User: This minibinder is designed against a bacterial Smr domain-containing protein. How does the starting design sit?

Target: MRRADSPSAGMFLQTPGNTLDLRGMYVDDALPEVDVFLDRLSLAHAPHIFLIHGHGTGALKTGVRRHLTTSPYAKRFLPAPREQGGDGVTIVVLA

Starting design: SEEDEKIDREMKEGFFEFSLEMNEGFKEFADEFEKALEEAGLDPEIVDMIMEIVTRLYFRFMLGIKLGFYAFLKQFRKAAAARAAQ

Co-folded model of the target and the binder:
Amino acid sequence: MRRADSPSAGMFLQTPGNTLDLRGMYVDDALPEVDVFLDRLSLAHAPHIFLIHGHGTGALKTGVRRHLTTSPYAKRFLPAPREQGGDGVTIVVLA
Amino acid sequence: SEEDEKIDREMKEGFFEFSLEMNEGFKEFADEFEKALEEAGLDPEIVDMIMEIVTRLYFRFMLGIKLGFYAFLKQFRKAAAARAAQ
């Protein structure tokens, strides 16, 4: 049985362990969960994480991304490529 | 109420700006501290170890502050909702 090959250069590997699903949460309930997740994955020396926020009214997407600008755990962040969820997902590169 | 919503927004905006200022202050402190360790003649490997510890301490300090702020917001909103139901 053939497995998917390793990600190519520039791709971000997604696993269940580095992905946090925030859909359905109010922004202010999601933010502490993001911070705890960032801390946990940073401690594990993960190079990046995935935050699933979806679209909805846009409040969760905007609120999470704005929150990331204040996070000392985050080196930078970007929307995921289409095959990894697109603009409904934010990839955070850990500091 | 509109007053409660305004207070909520103002607290969140104030905390947002506070967090940015804290990060900038820490970055400046960390740069100066690292330079001081290098000027003291410490082995680069030791300097890196110290700076990792210092940065981790800052991350955890800010995590605690942020979690405390969101717990406070939750209590504020609970009280505001109770007033609106009267």
């Amino acid at each position: 049985m053939r497995r998917a090959d390793s990600p190519s250069a520039g791709m971000f590997l997604q696993t269940p362990g580095n992905t946090l699903d925030l859909r359905g949460m109010y922004v202010d309930d999601a933010l502490p969960e993001v911070d705890v997740f960032l801390d946990r994955l940073s401690l594990a020396h993960a190079p990046h994480i995935f935050l699933i926020h979806g679209h909805g009214t846009g409040a969760l997407k905007t609120g999470v991304r704005r929150h990331l600008t204040t996070s000392p755990y985050a080196k930078r962040f970007l929307p995921a490529p289409r095959e990894q969820g697109g603009d409904g997902v934010t990839i955070v590169v850990l500091a | 109420s509109e007053e409660d919503e305004k207070i909520d927004r103002e607290m969140k905006e104030g905390f947002f700006e506070f967090s940015l200022e804290m990060n900038e202050g820490f970055k400046e402190f960390a740069d100066e501290f690292e330079k001081a360790l290098e000027e003291a003649g410490l082995d680069p490997e030791i300097v890196d170890m110290i700076m990792e510890i210092v940065t981790r301490l800052y991350f955890r300090f800010m995590l605690g502050i942020k979690l405390g702020f969101y717990a406070f917001l939750k209590q504020f909103r609970k009280a505001a909702a109770a007033r609106a139901a009267q």

Reply: All structures here, and every gain, loss or tie, are computed rather than measured. The binder lays two helices against a mostly helical surface. On helix 1, K12 and E13 form salt bridges with target D28 and R66, while F16, S19, L20 and N23 gather around target T70. Helix 2 sets L67 and Y70 on a nonpolar patch around target P32, and Y58 and F59 against the loop at target P72. Its R60 and R77 pair with target D39 and D28.

User: Does L67Q/Y70K improve binding, or is it a liability?

Reply: It's predicted to be a major liability, with no reliable placement on the target. Binder L67 covered target P32 and V36, and Y70 covered target L31, P32 and H67. Polar replacements probably suit this greasy patch poorly.

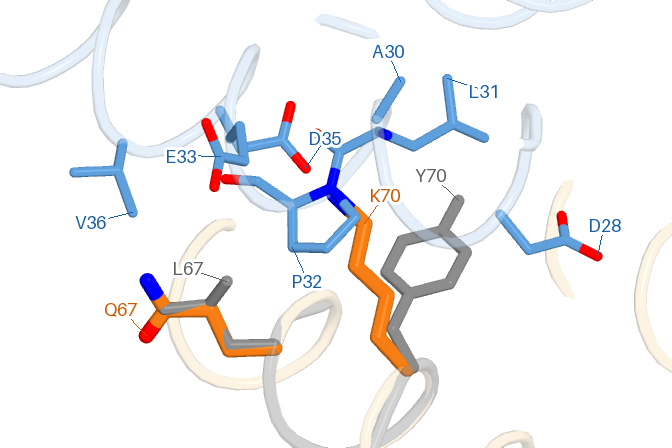
L67Q/Y70K overlaid on the earlier pose near target L31, P32 and V36, with old side chains gray, new ones orange and target residues blue. Dashes in these pictures mark polar contacts in a single prediction; only those that persist from model to model count as bonds in the text.

User: Were the binder to carry R56H/K66T, how would it fare against the best design so far?

Reply: Likely far worse, and its pose is uncertain. Binder R56 hydrogen-bonded to target S42, and K66 to target T70. The shorter replacements may not reach these partners, though either mutation could be responsible.

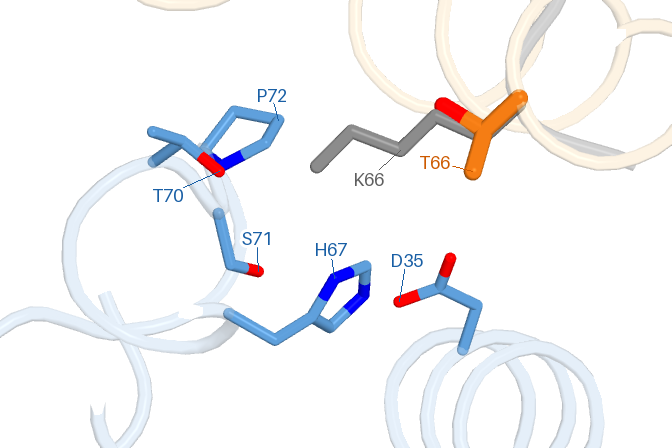
K66T with target D35, H67 and T70.

User: Up, down or flat: how does L63M/R77V affect binding?

Reply: Sharply down in the prediction, with no dependable pose. Binder L63 rested against target D35 and D39, and R77 paired with target D28. Valine cannot keep that salt bridge, and flexible methionine may fit less snugly than leucine.

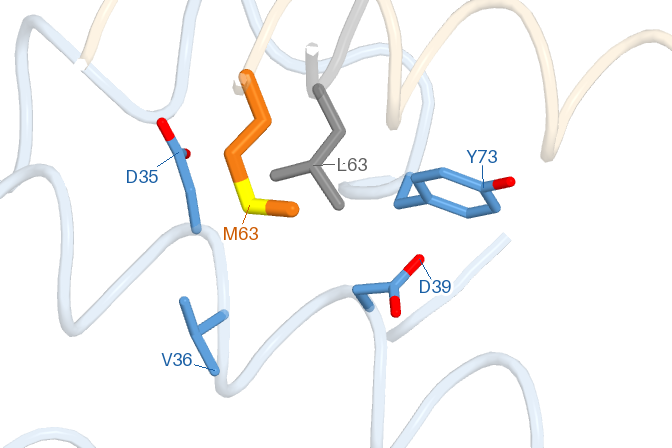
L63M with target D35, V36 and D39.

User: Is R56N/L63W a help or a liability?

Reply: A serious predicted liability, leaving the binder's position unresolved. Asparagine may fall short of target S42, and tryptophan may crowd the target helix at D35 and D39, where leucine fitted.

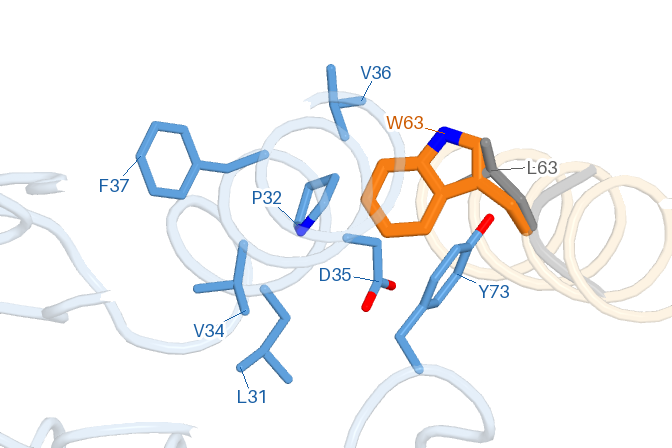
L63W overlaid on the earlier pose near target D35, V36 and Y73.

User: How would K12V/F59I compare with the best design so far?

Reply: Likely much worse, without a trustworthy pose. Valine removes the charge that paired binder K12 with target D28. Isoleucine, branched near the backbone, may also fit poorly where F59 lay against target P72 and Y73.

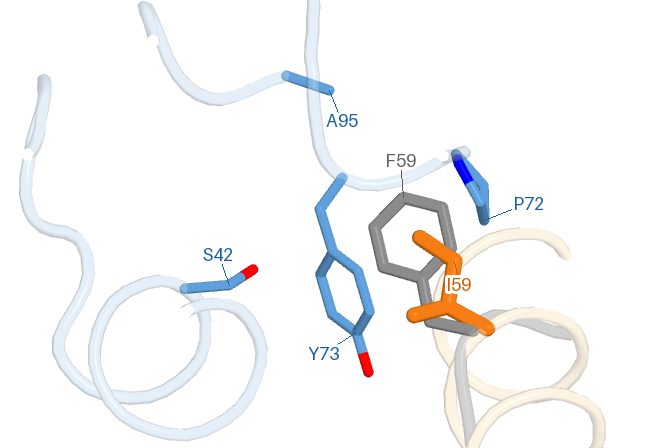
F59I with target P72 and Y73.

User: Which way does binding move with F16W/Y70D?

Reply: Steeply down, as modelled, and no clear pose emerges. Binder F16 leaned on target R66 and T70, and tryptophan keeps an aromatic ring there. Aspartate at binder 70 seems the harsher mutation, replacing the ring over target L31 and P32 with a negative charge near an acidic helix.

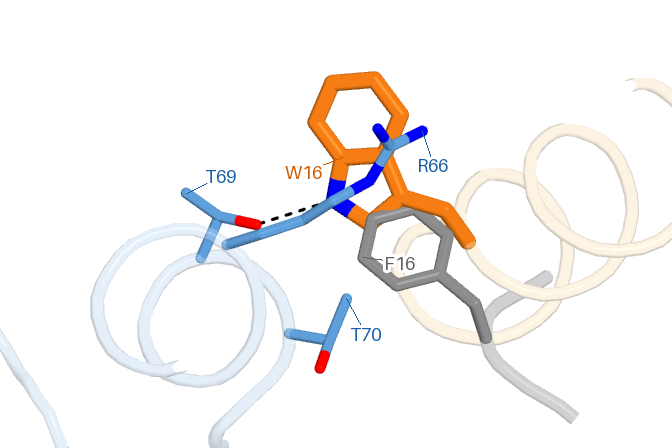
F16W with target R66, T69 and T70.

User: Does R56H/F59M improve binding or hurt it?

Reply: Neither; it's predicted to be about neutral. Binder H56 only grazes target S42, losing arginine's hydrogen bonds and its contact with target L43. M59 keeps the contacts with target P72 and Y73, and its backbone now hydrogen-bonds to Y73. R56H is tolerated here, which casts suspicion on K66T in the earlier pair. The starting design remains the best design so far.

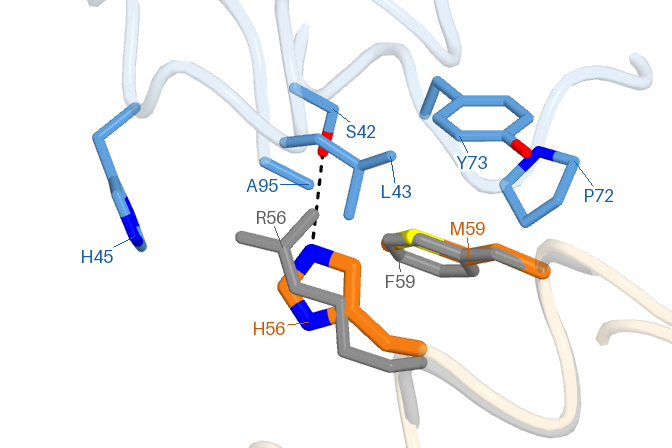
R56H/F59M with target S42, L43, P72 and Y73.

User: How would the binder fare with R60L/K66I?

Reply: Likely far worse, with no settled placement. Binder R60 formed a salt bridge with target D39, and K66 hydrogen-bonded to target T70. Hydrocarbon side chains can do neither, which plausibly explains the drop.

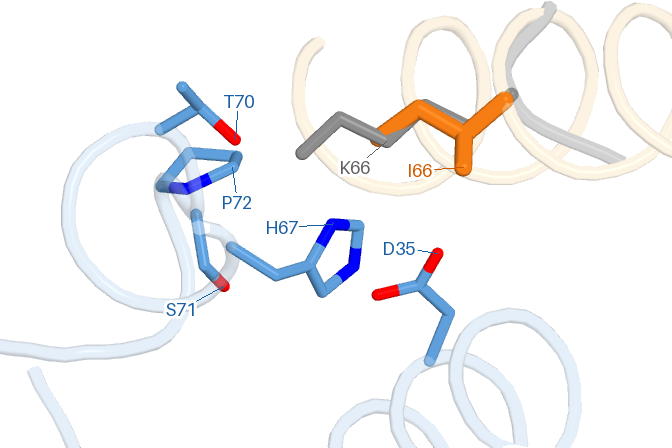
K66I overlaid on the earlier pose near target D35, H67 and T70.

User: Up, down or flat for F16A/K66R?

Reply: Predicted binding is roughly flat. Binder R66 keeps the hydrogen bonding to target T70, adds bonding to target H67 and forms a salt bridge with target D35. Binder N23 also gains contact with target P72. However, A16 only brushes target T70, binder S19 loses touch with it, and binder E13 loses its salt bridge to target R66. Gains and losses may cancel, and neither mutation is kept.

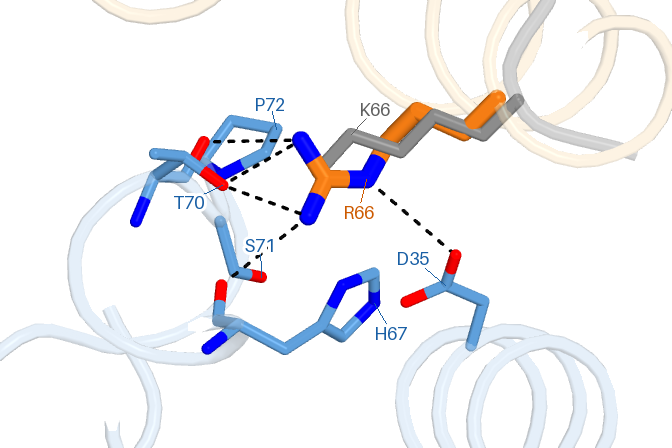
K66R with target D35, H67 and T70.

User: Is E13F/F16M an improvement or a liability?

Reply: It's computed to be a large liability, with an unreliable pose. Both binder positions addressed target R66, E13 by charge and F16 with its ring. Giving up both may leave that arginine poorly partnered, although the previous design weathered similar losses alongside K66R.

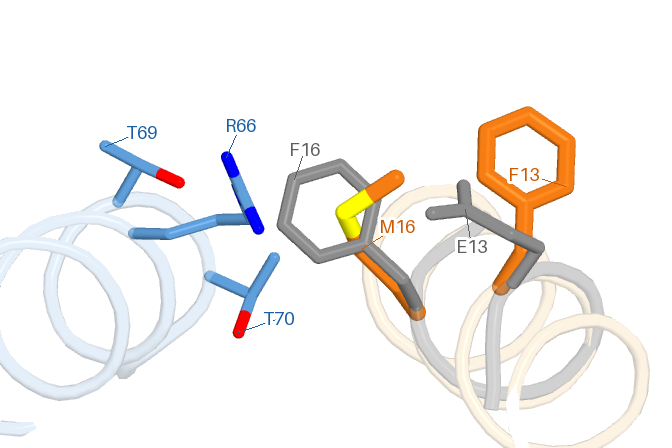
E13F/F16M with target R66, T69 and T70.

User: Were the binder to carry F59K/R77K, how would it compare?

Reply: Likely far better, and this becomes the best design so far. Binder K59 lies against target P72 and Y73, with a new hydrogen bond from its backbone to Y73. K77 keeps the salt bridge to target D28 with less surrounding contact. Lysine's long hydrocarbon stem can stand in for a ring while its tip stays hydrated. Yet M59 made the same contacts in a neutral design, so these don't explain the size of the gain, and neither mutation can take sole credit.

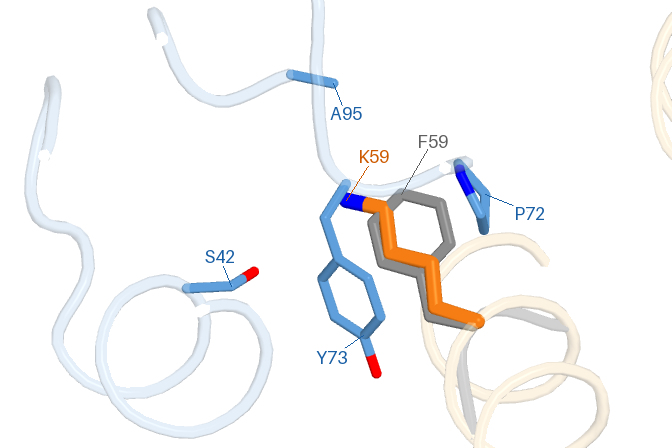
F59K with target P72 and Y73.

User: With F59K/R77K carried forward, does F16W/Y58L send binding up, down or nowhere?

Reply: It stays about level in the prediction, so the pair isn't kept. Binder W16 retains the contacts with target R66 and T70 and hydrogen-bonds to the backbone of that arginine. L58 loses steady contact with target P72, which binder N23 and M62 now touch. N23 also trades its hydrogen bond to target T70 for simple contact. Tolerance of tryptophan here points to Y70D as the earlier problem.

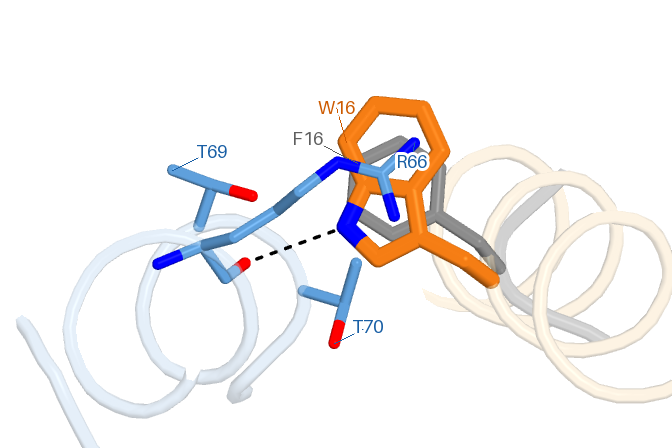
F16W with target R66, T69 and T70.

User: Does R60F/L63Y help or harm?

Reply: It's expected to harm binding greatly, and the pose becomes doubtful. Binder R60 paired with target D39, while L63 nestled against target D35 and D39. The rings remove a complementary charge and probably crowd this acidic stretch.

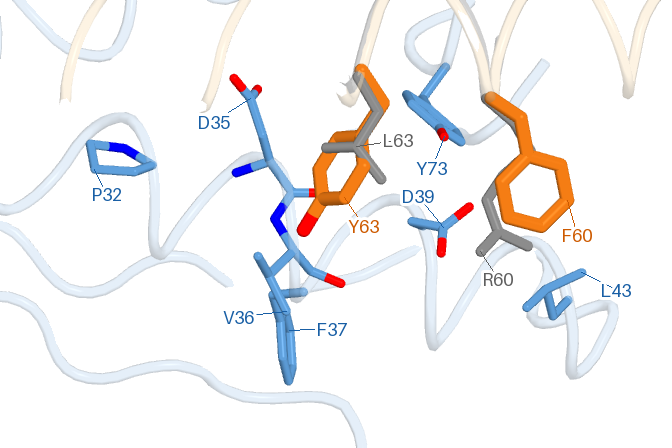
R60F/L63Y overlaid on the earlier pose near target D35, D39 and L43.

User: How would K12I/K27G do against the best design so far?

Reply: Likely much worse, with no convincing placement. Binder K12 again loses the charge that paired with target D28. Binder K27 had no steady target contact, but glycine there could loosen helix 1, so the cause is ambiguous.

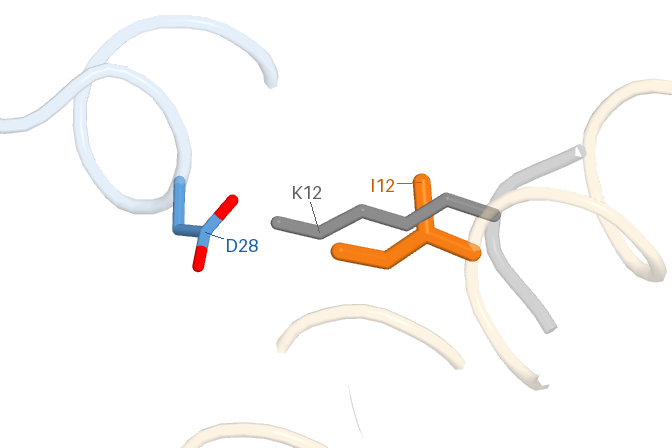
K12I with target D28.

User: Up, down or flat with F16K/K77R?

Reply: Far down, as computed, with an uncertain pose. Lysine at binder 16 replaces a ring with a positive charge beside target R66, inviting repulsion. K77R restores the starting arginine, which also paired with target D28, but may undo part of the earlier gain.

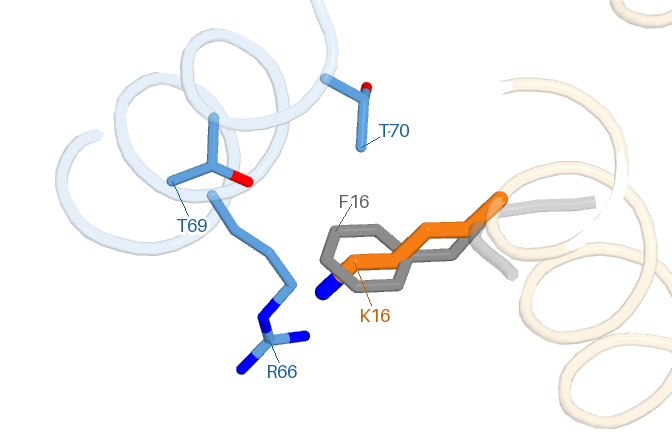
F16K with target R66, T69 and T70.

User: Is N23K/L63H a benefit or a liability?

Reply: A heavy predicted liability, with no well-defined pose. Binder N23 hydrogen-bonded to the backbone of target T70, where lysine may be too long. Histidine puts a polar ring where L63 fitted against target D35 and D39, and may match that space poorly.

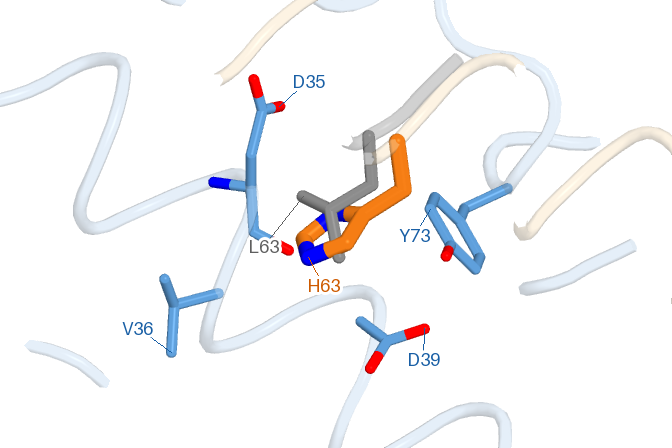
L63H with target D35, V36 and D39.

User: How would the binder fare carrying N23L/K66R?

Reply: Likely better, making it the best design so far. Binder L23 gives up a hydrogen bond but nestles against target T70, S71 and P72. Binder R66 forms a salt bridge with target D35 and hydrogen-bonds to the side chains and backbones of target H67 and T70. Binder K12 also settles closer on target D28. Arginine's broad tip can serve several partners, and leucine suits the proline's nonpolar ring, though their contributions can't be separated.

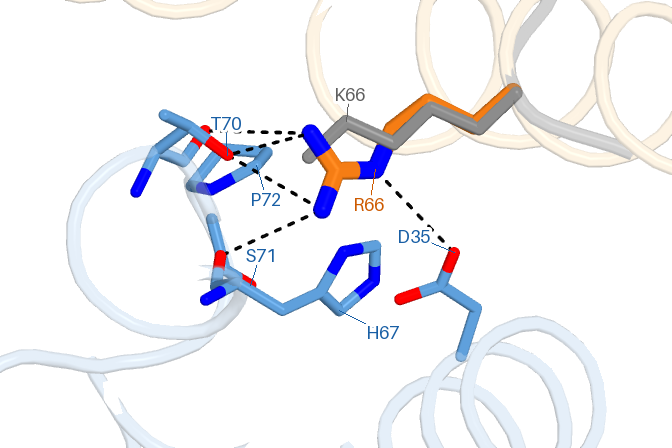
K66R with target D35, H67 and T70.

User: Which design is best overall, and what does this target want?

Reply: The best carries N23L/F59K/K66R/R77K. It has a confidently modelled interface and is predicted to bind far better than the start.

Final design: SEEDEKIDREMKEGFFEFSLEMLEGFKEFADEFEKALEEAGLDPEIVDMIMEIVTRLYKRFMLGIRLGFYAFLKQFKKAAAARAAQ

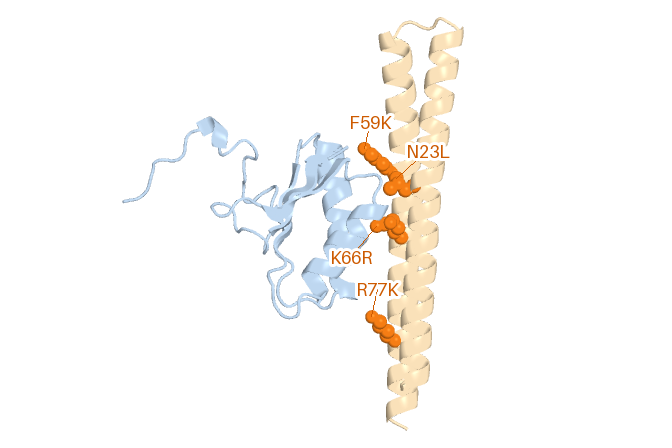
The final complex, with the target pale blue, the binder pale orange and the side chains that differ from the start as orange spheres.

The predictions favor positive side chains along the target's acidic helix: binder K12 and K77 at D28, R66 at D35, and R60 at D39. They favor nonpolar cover from binder L67 and Y70 over target L31, P32 and V36, and leucine at binder 63, where every replacement was part of a much weaker design. Around target T70 to Y73, they favor leucine at binder 23 and lysine's long stem at 59. Target R66 is well served by binder E13 and an aromatic ring at 16, while binder 56 and 58 appear more forgiving.

The predictions argue against removing the positive charges at binder 12, 60, 66 and 77, putting rings at 63, placing charged or strongly polar groups at 67 and 70, or setting lysine beside target R66. Because mutations always came in pairs, each single-position preference remains an inference.